The target is a DUF4625 domain-containing protein from Chryseobacterium.

Target sequence: MKNFNSISLLTLLIFFISCRSDDHYTRIEITSPVNNQTFTGNTTVEVKAKIYDDGDSIMNEELLITLNNSTDTTPILDFKDTEFCFEYNLSKNFVAEAGKEYKIEIKAKGGHGNWTKKLIIIKCK

Starting minibinder sequence: SLKDAFPYEGDDNDPRVQLMRQLYQLEDEAQNPGRPRGGTNTPAQQLRILRMLIRRYEDELAQ

Folding the sequences together gives this model.
């Protein structure tokens, strides 16, 4: 038996199987609503996004909706998931009230434990 | 379920926590194939996830 450290040998084999560097980052694409979009009246807003990473797996997926320009910090929607995947499709609804603005924040944690965040603002007249 | 029998809590950046969470996910997918999920993985992708988590565990052992 060769006098290798077993950990070093296994690491070398994994390296040869995967030639990827650790330069990948998670990407978040919010397909609706659009940043600064304006709605009228009380209406249901559909939040749709794609979260993906072509290198390492996504590990955590979060959506937080709060009022913008308000002292009320109570979440309108606070969604969390712990799905290991390379592509995550997010679709959630909330009711936007006339006279209010909303922050829609999507966060995802990638393979190195780093968080990526995307935030948009919408207004409901 | 495996999660109920062997709950594993700890730091989300701990590779052992991540490996256990992946095992929980695989069991849940096998037992609930029709449940809506944000993502789906092919068997090849599942293997890539396991390889990634094993590599991270090895990196932690090397330090």

All structures and outcomes here are computed predictions, and none comes from a measurement.

The first mutant carries the swaps D14N and Q22F. In the starting binder, loop residue Asp14 has no lasting contact with the target, while Gln22 in helix 1 rests against target Phe84. The mutant ranks far better and becomes the reference, the design on which further swaps are made. Asn14 stays out of the interface, and Phe22 now lies against Phe84. Pairing aromatic rings probably buries more nonpolar surface than glutamine can, although neither swap is tested alone.

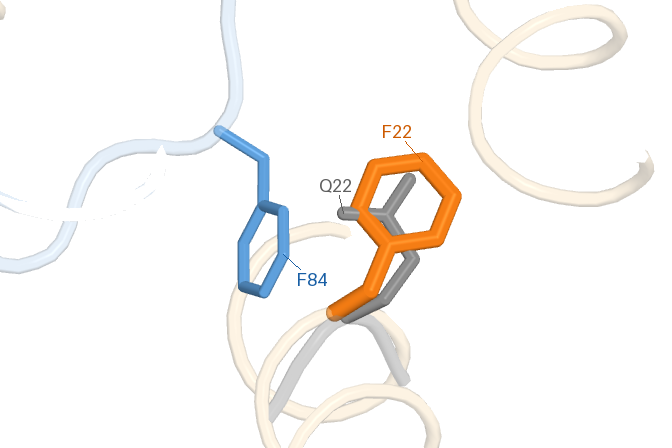
Q22F beside target Phe84, with the old side chain gray, the new one orange and the target residue blue. Only one of the repeated predictions is pictured each time, with dashes for its possible hydrogen bonds; the text goes by what most predictions agree on, which may be fewer bonds.

D12E and E29Q alter two acidic binder residues: Asp12, which forms a salt bridge with target Lys109, and Glu29, which sits near the like charge of target Glu83. The ranking is essentially unchanged, and the reference stays. Glu12 keeps the salt bridge, and Gln29 makes no steady contact, suggesting that the apparent repulsion costs little.

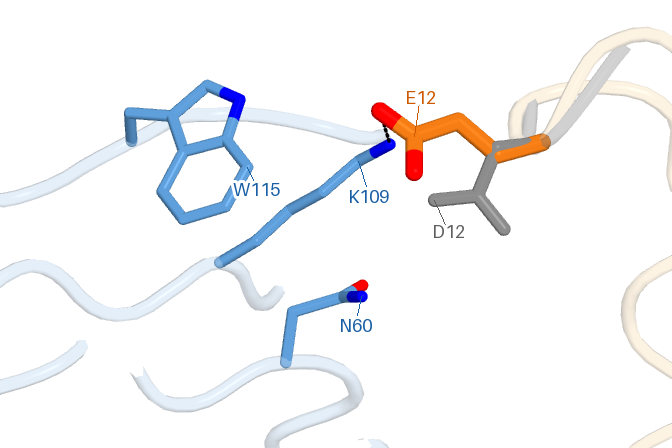
D12E with target Asn60, Lys109 and Trp115.

Another mutant combines D12E and E29Q with Q18P, replacing a helix 1 glutamine that touches target Met59 and Phe84. It ranks level with the reference and is set aside. Pro18 reaches only Phe84, Glu12 still pairs with target Lys109, and Gln29 grazes target Glu83. Binder Asn13 loses its hydrogen bond to Lys109, while binder Arg48 gains one to the backbone of target Asp54. These changes may be minor or may cancel.

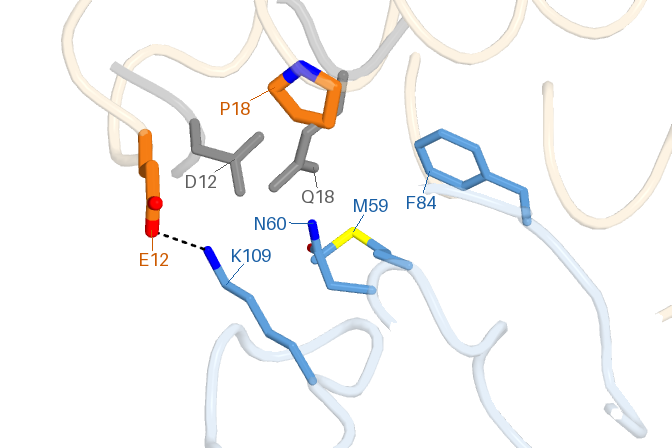
Q18P and D12E with target Met59, Asn60, Phe84 and Lys109.

M20L and L47R change one residue in each binder helix, neither in regular contact with the target. The modelled interaction holds about steady, and the swaps are not kept. Both new side chains also remain outside the interface, which likely explains the tolerance, though binder Arg37 loses its contact with target Glu83.

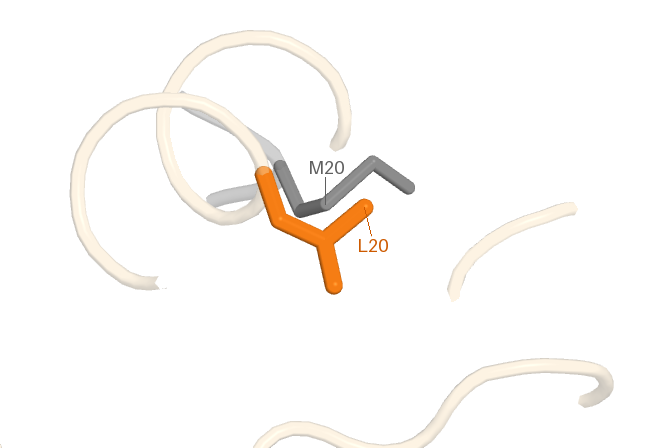
M20L, with no target residue near enough to be drawn.

With D12S and M52V, the binder exchanges the aspartate paired with target Lys109 and a helix 2 methionine lying against target Asp56 and Ser57. This mutant ranks about the same, leaving the reference in place. Ser12 hydrogen-bonds to Lys109, and the shorter Val52 touches only Asp56. Binder Arg56 gains a salt bridge to Asp56 and binder Arg48 a hydrogen bond to the target Asp54 backbone, perhaps offsetting what is lost.

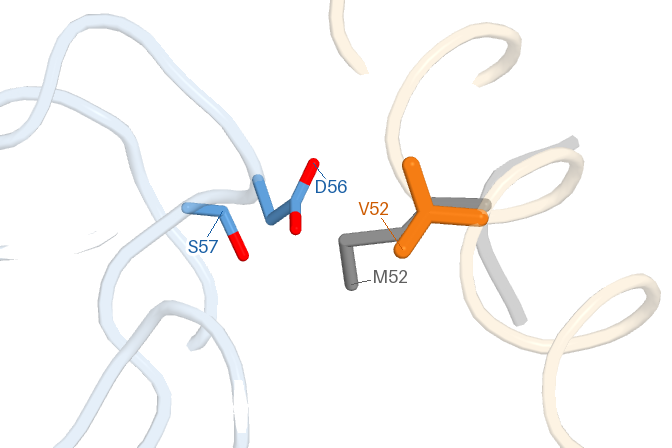
M52V with target Asp56 and Ser57.

N13Y and G38Q both fall in binder loops. Asn13 hydrogen-bonds to target Lys109, and Gly38 bonds backbone to backbone with target Asn89. The modelled interaction gets much weaker, so both swaps are dropped. Tyr13 gives up the lysine and rests on target Gly113, while Gln38 retains the backbone bond and touches target Tyr88. The lost polar contact could be responsible, as could strain in a loop that needs glycine's flexibility.

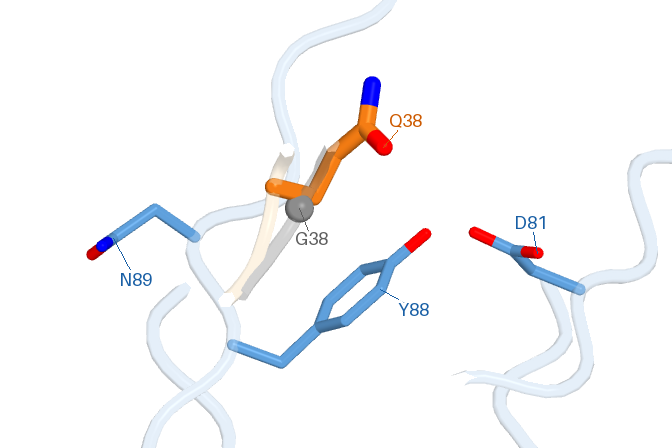
G38Q with target Asp81, Tyr88 and Asn89.

R48E and M52R rearrange the charges on helix 2. Binder Arg48 hydrogen-bonds to the backbone of target Gly55 and leans on target Phe86, while binder Met52 covers target Asp56 and Ser57. No real change in rank follows, and the reference stands. Glu48 keeps the Phe86 contact without the hydrogen bond, and Arg52 forms a salt bridge with Asp56. A useful positive charge may be balanced by an unhelpful negative one beside this acidic target loop.

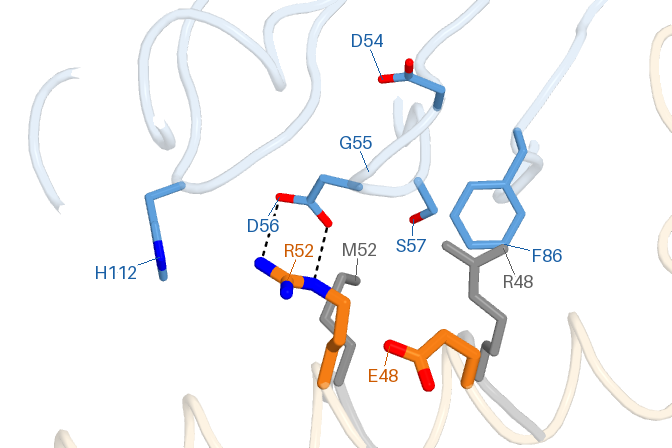
M52R and R48E with target Asp54, Gly55, Asp56, Ser57, Phe86 and His112.

The next mutant carries R21K, G39S and I49M. Binder Arg21 bonds to the target Met59 backbone and touches target Thr82 and Phe84. Binder Gly39 only brushes target Glu83, Cys85, Glu87 and Tyr88, and binder Ile49 sits against target Ser57, Phe84 and Phe86. The combination ranks far worse and is discarded. Lys21 retains only Phe84, whereas Ser39 hydrogen-bonds to Glu83 and Met49 extends to Cys85. The added contacts may fail to repay the lost arginine bond, or the new side chains may crowd a close fit.

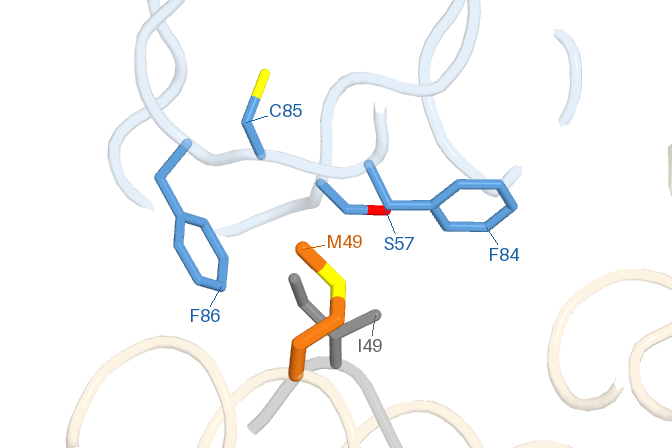
I49M with target Ser57, Phe84, Cys85 and Phe86.

F22D, E29K and R48M replace the binder's ring against target Phe84, its acid near target Glu83 and its arginine at target Gly55 and Phe86. This mutant ranks far worse than the reference and is not retained. Its position on the target cannot be predicted reliably, so no new contacts can be assigned. Putting a charged aspartate against Phe84 is a plausible cause, but the other swaps may contribute.

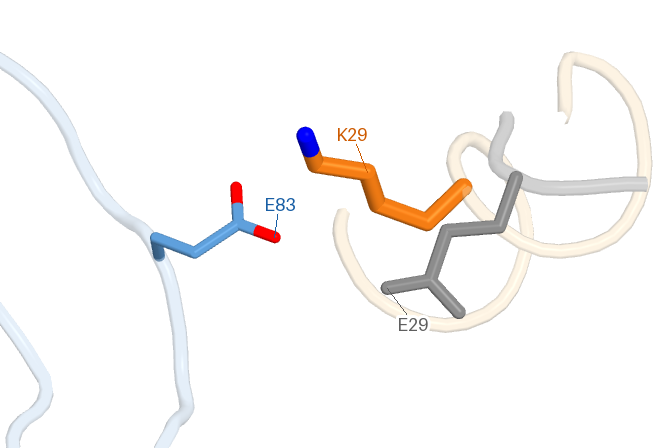
E29K near target Glu83, with the mutant overlaid on the reference pose.

In R21H and R48Y, rings replace the binder arginines that bond to the target backbone at Met59 and Gly55, respectively. The modelled interaction is about as strong as before, and the reference is unchanged. His21 touches only target Phe84, while Tyr48 preserves both the Gly55 bond and the contact with target Phe86. Tyrosine seems an adequate substitute here. Since the Met59 bond disappears here too, its loss alone is unlikely to explain the result for the R21K mutant.

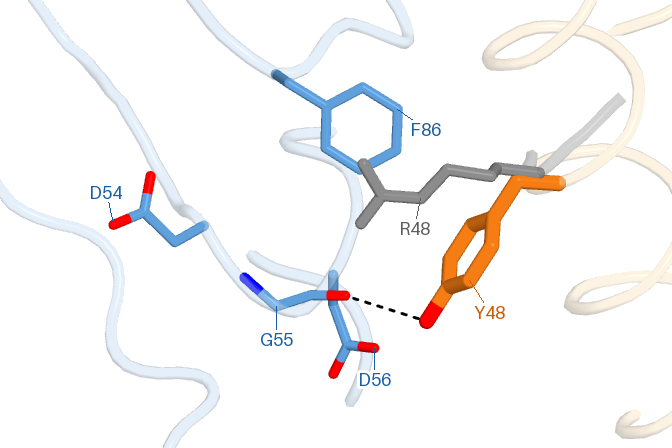
R48Y with target Asp54, Gly55, Asp56 and Phe86.

D12L and R37N change the binder loop residues that pair with target Lys109 and lie against target Glu83, respectively. A much weaker modelled interaction results, and neither swap is kept. Leu12 has no salt bridge and only skims target Thr82, while Asn37 bonds to the target Ser91 backbone. Binder Arg35 and Gly39 now engage Glu83, binder Gln25 loses its bond to it, and binder Gln18 leaves target Met59. The binder appears to shift, possibly because leucine cannot offer the lysine a polar partner as aspartate, glutamate and serine do.

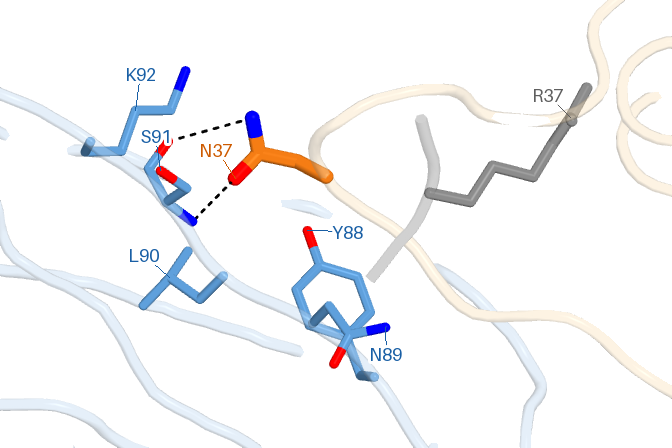
R37N with target Tyr88 through Lys92, the reference binder overlaid on the mutant's pose.

F22L is then paired with R48Y, changing the binder's contacts at target Phe84 and at target Gly55 and Phe86. The mutant ranks worse, so the reference remains. Leu22 still touches Phe84 and Tyr48 keeps the arginine's partners, but binder Gln25 loses its hydrogen bond to target Glu83. Because R48Y is tolerated alongside R21H, F22L is the likelier cause: leucine may match the target's ring less well than phenylalanine does.

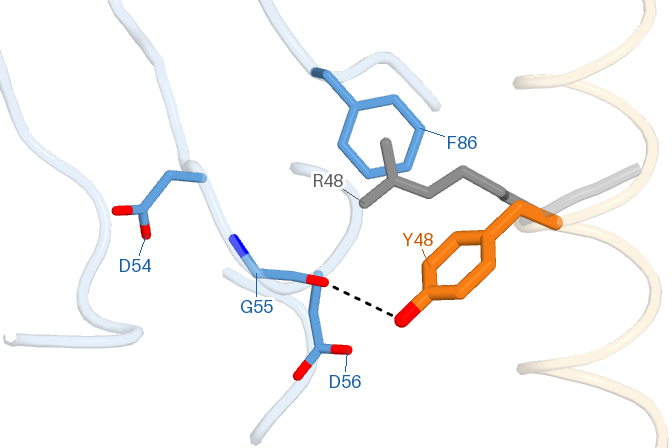
R48Y beside target Asp54, Gly55, Asp56 and Phe86.

D12E, Q18V and M52R act on three binder sites: Asp12 at target Lys109, Gln18 at target Met59 and Phe84, and Met52 at target Asp56 and Ser57. The modelled interaction gets stronger, and this mutant becomes the reference with all three swaps carried forward. Glu12 keeps the salt bridge, and Val18 rests on Phe84. Arg52 lies along Asp56 and hydrogen-bonds to Ser57 and to the backbones of target Asp56 and Gly111. Binder Arg21 also gains a bond to target Asn60, and binder Arg48 one to the target Asp54 backbone. The polar network around Arg52 may explain the gain, since it is absent when M52R accompanies R48E, but no swap is isolated.

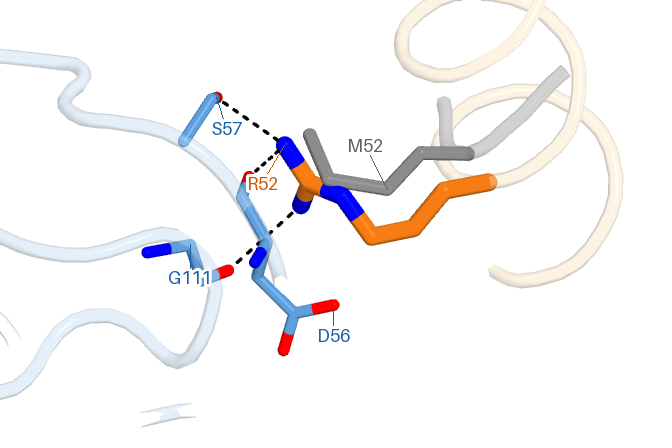
M52R with target Asp56, Ser57 and Gly111.

N41L and R56H are made on this new reference. Binder Asn41 hydrogen-bonds to the target Phe84 backbone and touches target Cys85. Binder Arg56 forms a salt bridge with target Asp56 and bonds to target His112 and the Gly111 backbone. The mutant ranks far worse and is dropped. No dependable model of the complex emerges, but chemistry suggests two costs: leucine's side chain cannot hydrogen-bond, and histidine lacks arginine's reach and reliable charge.

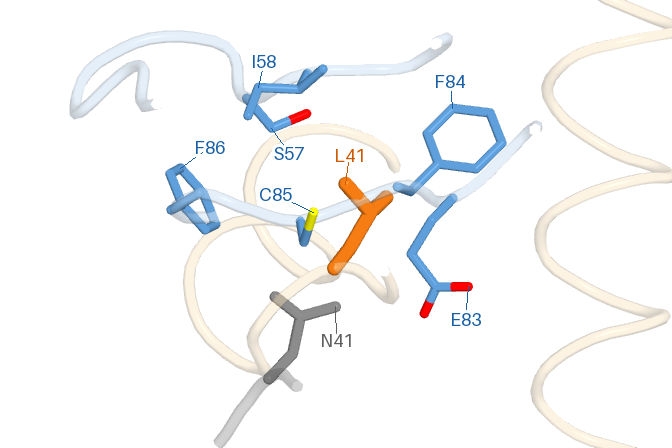
N41L with target Ser57, Ile58 and Glu83 through Phe86, the mutant overlaid on the reference pose.

Pairing R37A with N41L removes the binder arginine resting on target Glu83 along with the asparagine bonded to target Phe84. The ranking is far worse than that of the reference, which is retained. Again the binder's placement is too uncertain to show contacts. N41L is common to both mutants, which points to the asparagine as an anchor for the loop, although it is never changed alone.

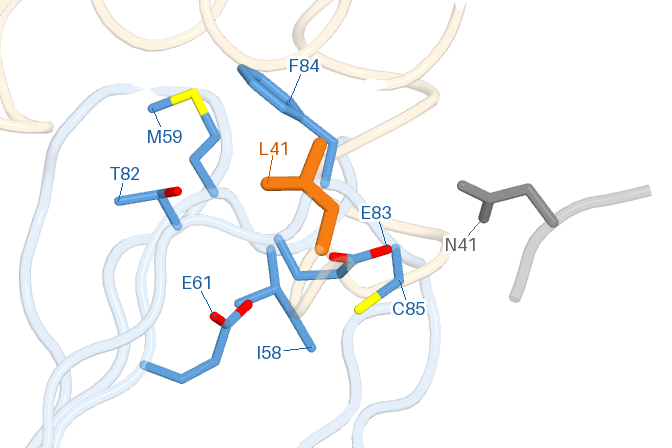
N41L near target residues including Glu83, Phe84 and Cys85, the mutant overlaid on the reference pose.

R37Y and I49V change the binder arginine at target Glu83 and the isoleucine against target Ser57, Phe84 and Phe86. The modelled interaction becomes much weaker, and the swaps are rejected. Tyr37 still touches Glu83, but Val49 no longer reaches Ser57. Binder Thr40 gains contact with Phe84, and binder Arg52 bonds to target His112. However, the hydrogen bonds from binder Arg21, Gly38 and Asn41 to target Asn60, Asn89 and Phe84, respectively, all vanish. Either swap could be unsettling the way the loop sits.

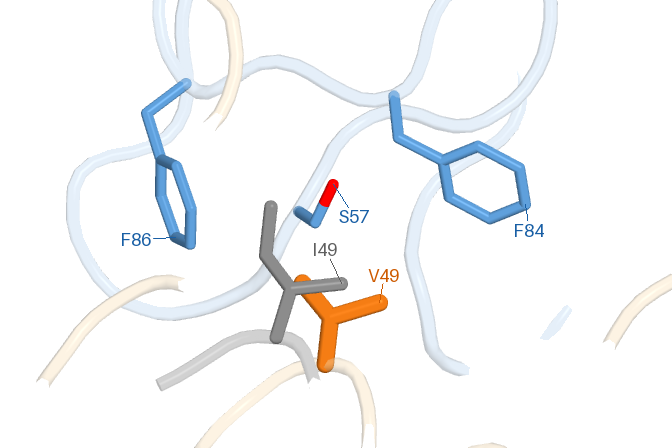
I49V with target Ser57, Phe84 and Phe86.

The best design overall carries D12E, D14N, Q18V, Q22F and M52R. It ranks far better than the start, and its interface is predicted with confidence.

Final sequence: SLKDAFPYEGDENNPRVVLMRFLYQLEDEAQNPGRPRGGTNTPAQQLRILRRLIRRYEDELAQ

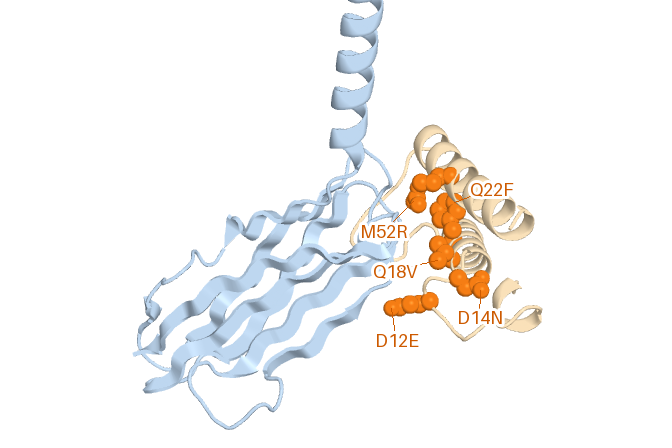
The final complex, with the target pale blue, the binder pale orange and side chains that differ from the start as orange spheres.

The predictions favor a binder that surrounds target Phe84 with largely nonpolar surface, supplied by Phe22 together with Val18, Ile49 and Leu53 and flanked by Arg21 and Gln25. Binder Gln45, Arg48 and Ile49 cover the neighboring target Phe86. Around target Asp54 to Ser57 and Gly111 to His112, they favor long, positively charged hydrogen-bond donors, here binder Arg48, Arg52 and Arg56. Target Lys109 is best met by polar residues, with an acid or serine at binder position 12 and asparagine at 13. Binder Gly38 and Asn41 appear to fasten their loop to the target backbone.

Binder positions 20, 29 and 47 seem tolerant, as does 48 to tyrosine. The changes to avoid, all inferred from combined swaps, are leucine or aspartate at 22, leucine at 12 or 41, replacement of Ile49, and alteration of Asn13 or the Arg37 to Gly39 stretch. Extra contacts do not by themselves improve predicted binding, particularly when established loop hydrogen bonds are lost along the way.